# Shaping a minibinder against P-II

A methionine in a helix of the target, the bacterial nitrogen regulatory protein P-II, sits at the center of this site, with a strand alongside. The binder has 63 residues.

Target sequence: MKEIKAIIRPHMLSKIMEALHALPYFPGVTVSDCQGQGRGRGSGGRFEATEETIYFAKMTKLELFCADDICDGIVDTICKAAHTGSPDDGLIAVIDLSRLVSIRTGKEQEKAV

Starting binder: QFFYDPAILARLDPKVFKLYARRMLKSGDPDEVEAARAAARYNPKIRRAYREVRRELRREAGQ

The two are predicted to dock like this:
């Protein structure tokens, strides 16, 4: 079992959700708002992190739980839908789960979703 | 656990909202049905989209 965590630009949410909806095996998604501290990349970055320029970027977080065999398809779908070529397009993390349990049913792994 | 926050659903493009609302209203899950209904309270474009899905599903059930 995998967890997919995507941090994406808020205005890209509709495109990503449309692409995910088109998947035949989509297990569903949890969406939340989040804020990240902006990063400086020196004088050549988007901004330089100083006491005058520190800010919190508003982002959107998507979280999914899925079987191992569909994980790459979901990641590719999100990447393609979220891509603009900008440095702040976001990130996707894939996490191996030792255990996934449905609170309602007590079922585990693939049967928890 | 999976559930859709009505406020987030209401921020979707109305076209994309309709795709999700259709799935949720057909799911038979009372929490999903209520989330779709609650999202429609957020703005007129989403309310119109919600009403369109309801009409489409009613036609399909009556066809």
């Amino acid at each position: 079992m995998k967890e997919i965590k995507a941090i994406i630009r808020p205005h890209m949410l509709s495109k990503i959700m449309e692409a995910l909806h088109a998947l035949p095996y989509f297990p569903g998604v949890t969406v939340s708002d989040c804020q990240g501290q902006g990063r400086g990349r020196g004088s050549g970055g988007r901004f330089e992190a100083t006491e005058e320029t520190i800010y919190f970027a508003k982002m959107t977080k998507l979280e999914l739980f899925c079987a191992d065999d569909i994980c790459d398809g979901i990641v590719d779908t999100i990447c393609k839908a979220a891509h603009t070529g900008s440095p702040d397009d976001g990130l996707i993390a894939v996490i191996d789960l030792s255990r996934l349990v449905s609170i309602r049913t007590g079922k585990e792994q693939e049967k928890a979703v | 656990q999976f559930f859709y926050d009505p406020a987030i659903l209401a921020r979707l493009d109305p076209k994309v909202f309709k795709l999700y609302a259709r799935r949720m209203l057909k799911s038979g899950d009372p929490d999903e049905v209520e989330a779709a209904r609650a999202a429609a309270r957020y703005n007129p474009k989403i309310r119109r989209a919600y009403r369109e899905v309801r009409r489409e599903l009613r036609r399909e059930a009556g066809q």

All structures and outcomes here come from computation, with nothing measured. Each candidate is made from, and compared with, the baseline: the best design so far. Mutations are always in the binder.

## Isoleucine 8 to methionine, arginine 11 to tyrosine, leucine 12 to glutamate

In the binder's first helix, Ile8 packs against target Val31 and Ser32, and Arg11 pairs with target Asp33. Leu12, in the following loop, touches target Leu13, Ser14 and Met17. What happens when all three change?

Prediction: Affinity falls sharply, and no reliable pose emerges. Losing a salt bridge while putting a charge against nonpolar side chains is a plausible cause.

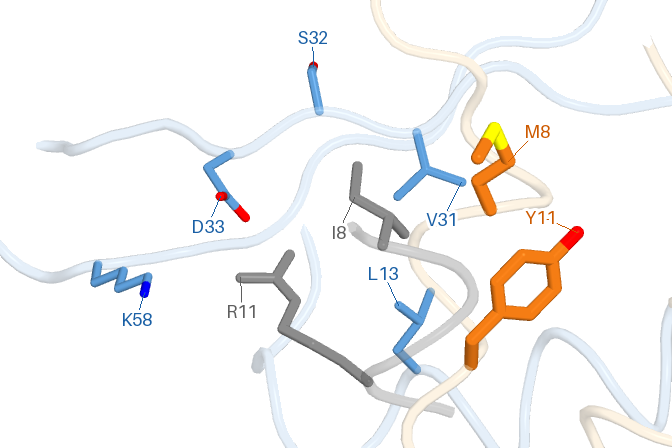
Methionine 8 and tyrosine 11, overlaid on the earlier pose near target Val31 and Asp33, with old side chains gray, new ones orange and target residues blue. In every panel, a dashed line is a polar contact in that particular model; the discussion ignores those that don't recur across predictions.

## Phenylalanine 3 to asparagine, tyrosine 4 to alanine

In the binder's N-terminal loop, Phe3 grazes target Val29 and Tyr4 packs against it. How do smaller residues fare?

Prediction: Affinity rises, and this becomes the baseline. Asn3 forms backbone hydrogen bonds with target Val29 and Val31, plus a hydrogen bond to Thr30, while Ala4 only brushes Val31. Pairing along the strand probably outweighs some lost packing, though neither mutation is tested alone.

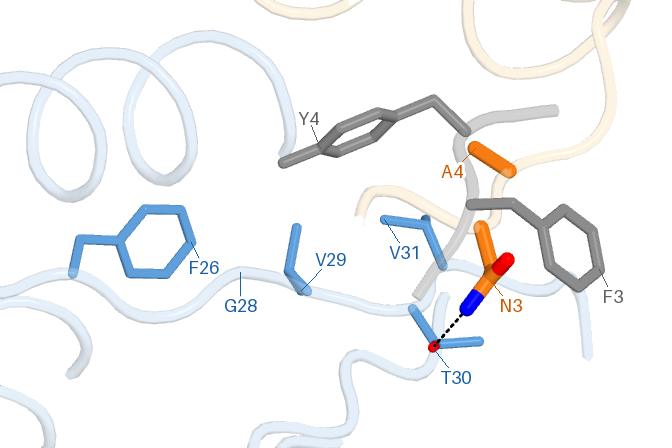
Asparagine 3 and alanine 4 beside target Val29, Thr30 and Val31.

## Leucine 12 to phenylalanine, tyrosine 20 to phenylalanine

Leu12 now touches target Leu13 and Ser14. Tyr20, in the binder's second helix, hydrogen-bonds to the backbone of target Met17 and His21, packing against both and Phe26. Do two phenylalanines help or hurt?

Prediction: They are expected to hurt greatly. Phe12 trades Ser14 for Met17, and binder Val16 loses Met17. Phe20, lacking a hydroxyl, gives up the hydrogen bonds as well as the Phe26 contact. Either mutation could be responsible.

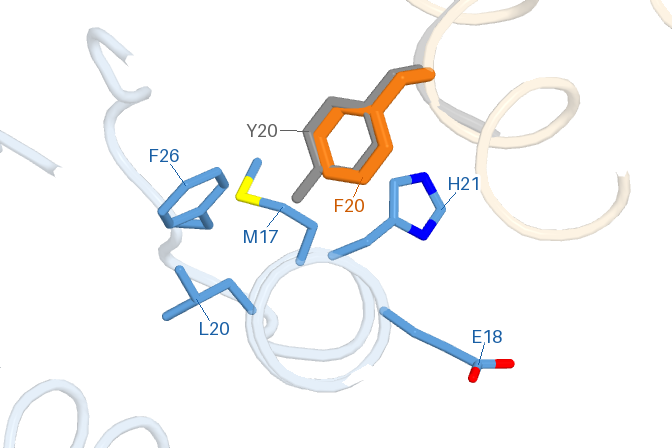
Phenylalanine 20 near target Met17, His21 and Phe26.

## Isoleucine 8 to methionine, lysine 15 to phenylalanine

Ile8 lies against target Val31, Ser32 and Asp33, while Lys15, in the second helix, forms a salt bridge with target Glu18. What follows from replacing both?

Prediction: Affinity decreases steeply. Met8 keeps only Val31, and Phe15 touches Glu18 without balancing its charge. Reduced strand coverage and the missing ion pair probably both matter.

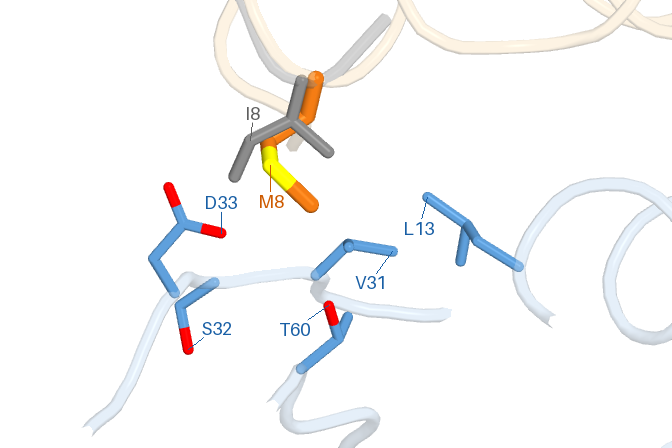
Methionine 8 near target Val31, Ser32 and Asp33.

## Leucine 12 to serine, valine 16 to glutamine

Leu12 contacts target Leu13 and Ser14, and Val16, in the second helix, contacts target Ser14, Met17 and Glu18. How do polar replacements compare?

Prediction: This is a far poorer predicted binder, with no dependable pose. The target helix likely needs nonpolar cover here.

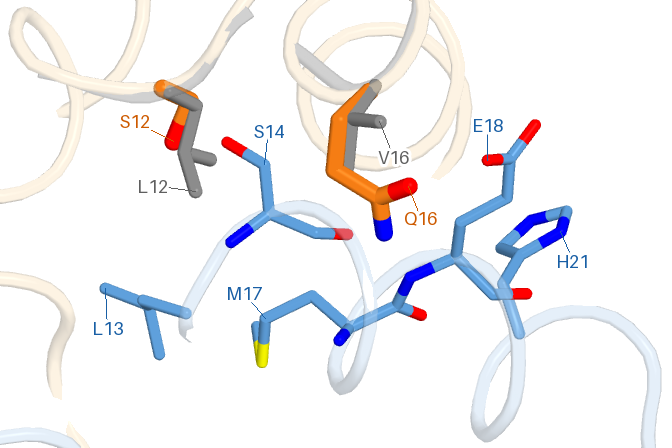
Serine 12 and glutamine 16, overlaid on the earlier pose near target Leu13, Ser14 and Met17.

## Asparagine 3 to tyrosine, tyrosine 20 to phenylalanine

Asn3 hydrogen-bonds to target Val29, Thr30 and Val31, and Tyr20 to the backbone of target Met17 and His21. Which way does affinity move?

Prediction: It falls. Tyr3 retains the backbone pairing but not the Thr30 hydrogen bond, and Phe20 retains its packing but neither hydrogen bond. Those polar contacts appear to add something beyond packing.

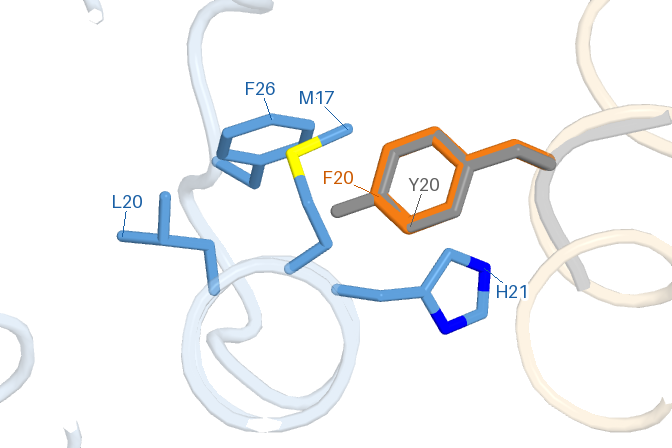
Phenylalanine 20 among target Met17, Leu20, His21 and Phe26.

## Arginine 11 to histidine, leucine 19 to phenylalanine

Arg11 pairs with target Asp33, and Leu19, in the second helix, rests on target His21. What do rings do here?

Prediction: Affinity drops sharply, leaving the pose uncertain. Histidine is shorter than arginine and mostly neutral, so probably cannot sustain the salt bridge. Phenylalanine may also crowd His21.

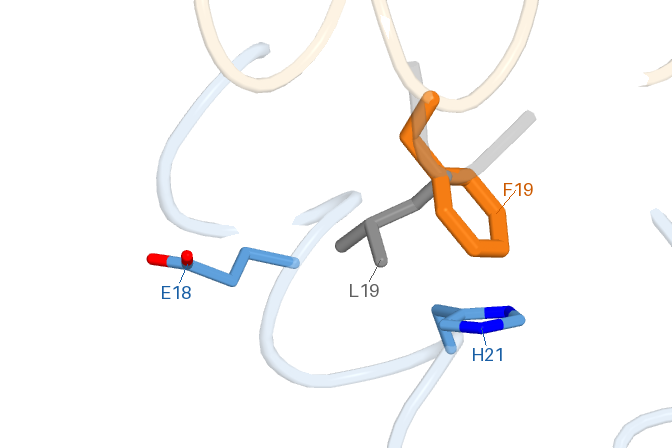
Phenylalanine 19 near target Glu18 and His21.

## Asparagine 3 to alanine, leucine 12 to tyrosine

Asn3 bonds to the target strand around Thr30, while Leu12 meets target Leu13 and Ser14. What if one shrinks and the other grows?

Prediction: The pair is expected to hurt badly, and the binder finds no convincing placement. Alanine has no side-chain group to bond with Thr30, and tyrosine may be too bulky.

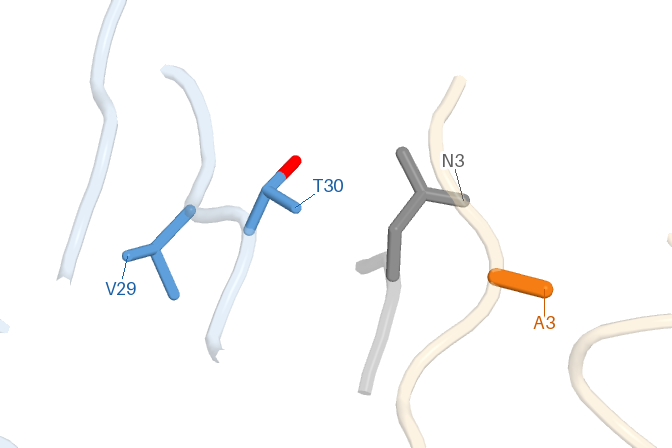
Alanine 3, overlaid on the earlier pose beside target Val29 and Thr30.

## Glutamine 1 to glutamate, aspartate 13 to isoleucine, arginine 23 to lysine

Gln1 skims target Pro27, Gly28 and Val29. Asp13, in the loop before the second helix, touches target Ser14 and bonds to it through its own backbone. Arg23, in that helix, grazes target His21. What is the combined effect?

Prediction: Affinity decreases greatly. Yet Glu1 gains a backbone hydrogen bond with Val29, Ile13 keeps both Ser14 contacts, and Lys23 packs against His21. These contacts do not explain the loss.

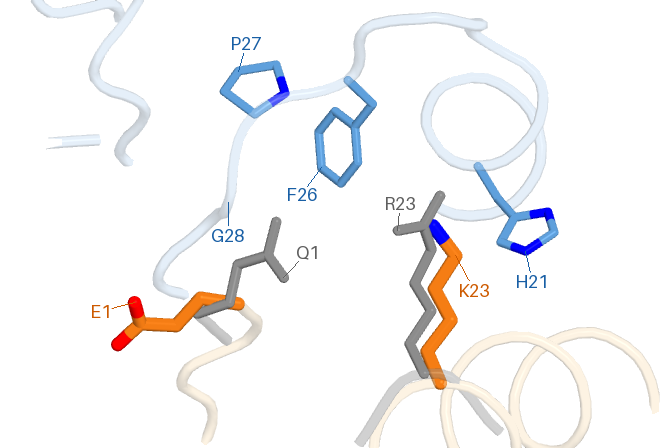
Glutamate 1 and lysine 23 near target His21, Pro27 and Gly28.

## Glutamine 1 to phenylalanine, asparagine 3 to glutamine, tyrosine 20 to threonine

Gln1 lightly touches target Pro27 through Val29, Asn3 bonds to target Thr30 and its neighbors, and Tyr20 covers target Met17, His21 and Phe26. How does this candidate compare?

Prediction: It is a poorer predicted binder. Phe1 gains backbone pairing with Val29, but Gln3 loses the Thr30 hydrogen bond, and Thr20 makes only a hydrogen bond to His21. Threonine seems too small to replace the ring.

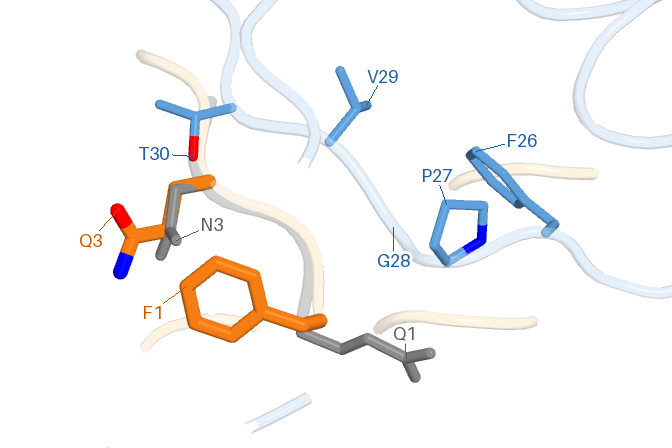
Phenylalanine 1 and glutamine 3 along target Gly28, Val29 and Thr30.

## Leucine 12 to phenylalanine, tyrosine 20 to phenylalanine, alanine 36 to valine

Leu12 touches target Leu13 and Ser14, and Tyr20 bonds to target Met17 and His21. Ala36, in the third helix, has no lasting target contact. What does this trio do?

Prediction: Affinity falls steeply, as with the two phenylalanines alone. Val36 makes no steady contact either. Phe20 again lacks the hydrogen bonds, and Phe12 reaches Met17 as binder Val16 loses it, suggesting crowding.

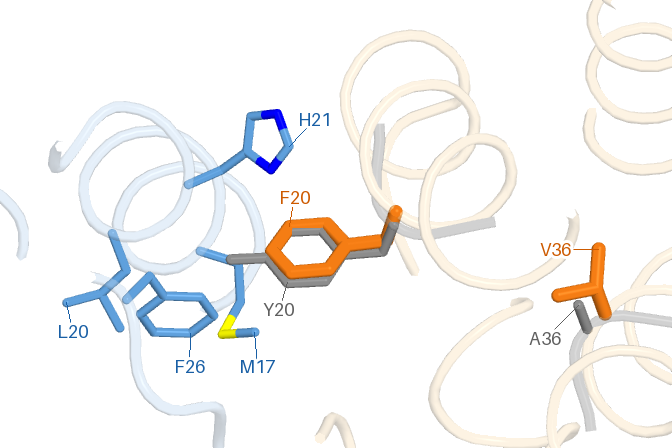
Phenylalanine 20 and valine 36, with target Met17, His21 and Phe26.

## Glutamine 1 to asparagine, tyrosine 20 to leucine, arginine 23 to lysine

Gln1 and Arg23 sit lightly against target Val29 and His21 respectively, while Tyr20 spans target Met17, His21 and Phe26. Where does affinity go?

Prediction: It decreases markedly. Asn1 pairs with the Val29 backbone and Lys23 hydrogen-bonds to His21, but Leu20 on the binder touches only Met17. The gains apparently cannot offset tyrosine's lost packing and hydrogen bonds.

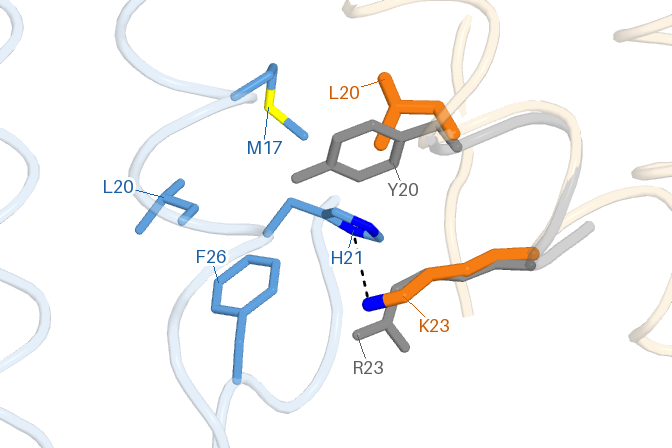
Binder leucine 20 and lysine 23 near target Met17, His21 and Phe26.

## Glutamine 1 to arginine, phenylalanine 2 to leucine, tyrosine 20 to tryptophan

In the N-terminal loop, Gln1 grazes target Val29 and Phe2 packs against it. Tyr20 bonds to target Met17 and His21 and touches Phe26. What do these replacements bring?

Prediction: Affinity increases, making this the new baseline. Arg1 pairs with the Val29 backbone, while Leu2 and Leu12 both reach Met17. Trp20 keeps a hydrogen bond to the Met17 backbone and adds target Leu20 to tyrosine's packing partners. A broader ring that still donates a hydrogen bond plausibly suits this patch, but the three mutations share the credit.

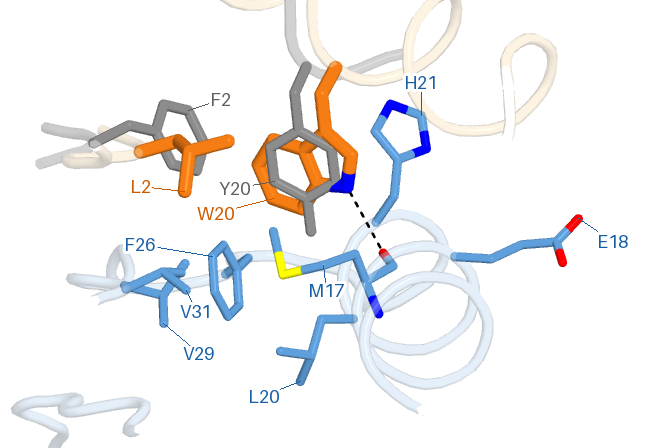
Leucine 2 and tryptophan 20 around target Met17, Leu20, His21 and Phe26.

## Leucine 2 to phenylalanine, asparagine 3 to tyrosine, valine 16 to alanine

Leu2 and Val16 both contact target Met17, and Asn3 hydrogen-bonds to target Thr30. Do these mutations help or hurt?

Prediction: They are expected to hurt substantially. Phe2 shifts to target Phe26 and Val29, Ala16 misses Met17, and Tyr3 loses Thr30. Binder Asp13 also approaches the like-charged target Glu18. Uncovering Met17 probably contributes.

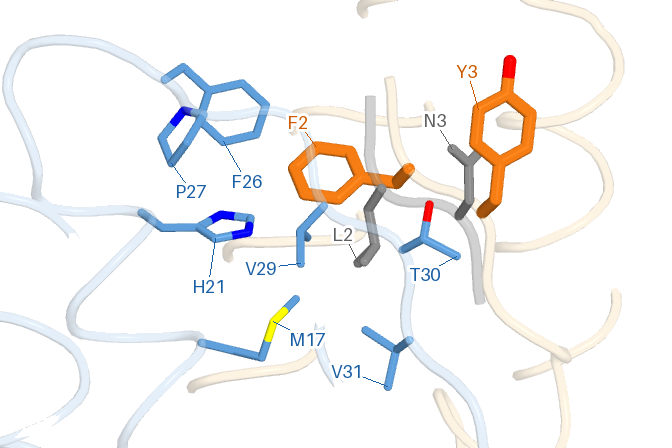
Phenylalanine 2 and tyrosine 3 near target Met17, Phe26, Val29 and Thr30.

## Isoleucine 8 to tyrosine, lysine 15 to arginine, tryptophan 20 to methionine

Ile8 covers target Val31 through Asp33, Lys15 pairs with target Glu18, and Trp20 lies against target Met17, Leu20, His21 and Phe26. What results?

Prediction: This is a much poorer predicted binder, without a trustworthy pose. Arginine preserves the charge, so likelier causes are tyrosine's bulk and methionine's lack of a ring or donor.

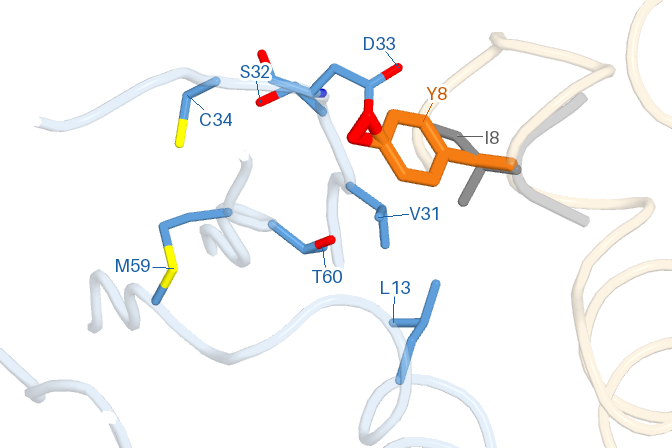
Tyrosine 8 near target Leu13, Val31, Ser32 and Asp33.

## Leucine 2 to phenylalanine, leucine 12 to phenylalanine

Both leucines touch target Met17, and Leu12 also meets target Leu13 and Ser14. How do larger nonpolar residues fare?

Prediction: Affinity falls a long way. Phe2 adds target Val29 and Val31, while Phe12 loses Ser14. The contacts alone hardly account for this, though two rigid rings may fit poorly around Met17.

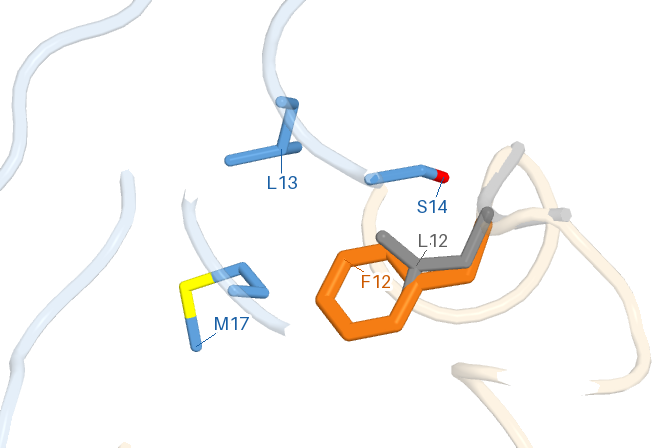
Phenylalanine 12 beside target Leu13, Ser14 and Met17.

## Tryptophan 20 to arginine, arginine 23 to methionine

Trp20 bonds to the backbone of target Met17 and packs around it, and Arg23 now bonds to the backbone of target His21. What happens when the charge moves?

Prediction: Affinity decreases sharply, and no pose is well supported. Arginine can donate hydrogen bonds but probably suits this largely nonpolar patch poorly, while Met23 has no side-chain donor.

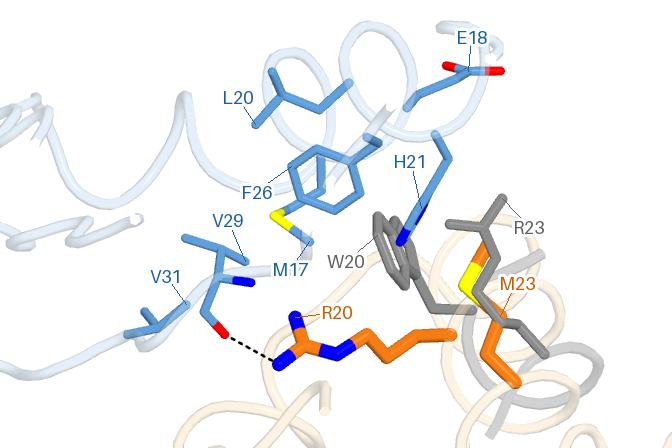
Arginine 20 and methionine 23 near target Met17, Leu20 and His21.

## What this target wants

The best design carries Arg1, Leu2, Asn3, Ala4 and Trp20. It is a better predicted binder than the start, with a confidently modelled interface.

Final binder: RLNADPAILARLDPKVFKLWARRMLKSGDPDEVEAARAAARYNPKIRRAYREVRRELRREAGQ

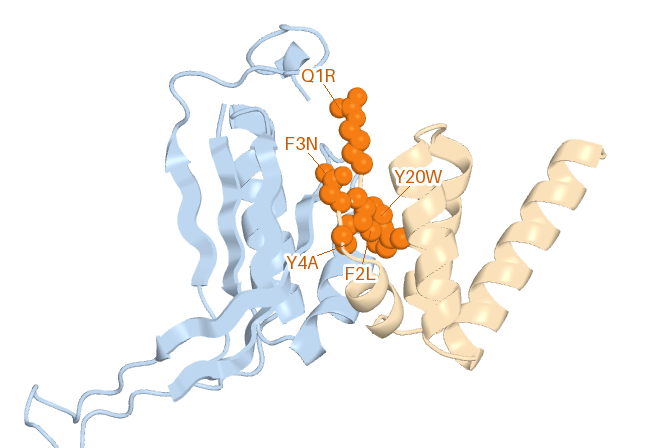
The final complex, with the target pale blue, the binder pale orange and side chains that differ from the start as orange spheres.

Because mutations came in groups, individual preferences remain inferences. Along the target strand, the predictions favor backbone pairing from binder positions 1 and 3 to Val29 and Val31, with asparagine at 3 bonding to Thr30 and isoleucine at 8 covering Val31 through Asp33.

Around target Met17, they favor aliphatic side chains at binder positions 2, 12 and 16, and a large aromatic hydrogen-bond donor at 20, with Leu19 against target His21. Positive charges at binder positions 11 and 15 complement target Asp33 and Glu18.

They argue against aromatic or polar replacements at 12, shrinking or adding polarity at 16, giving up either salt bridge, and removing the ring or the donor at 20.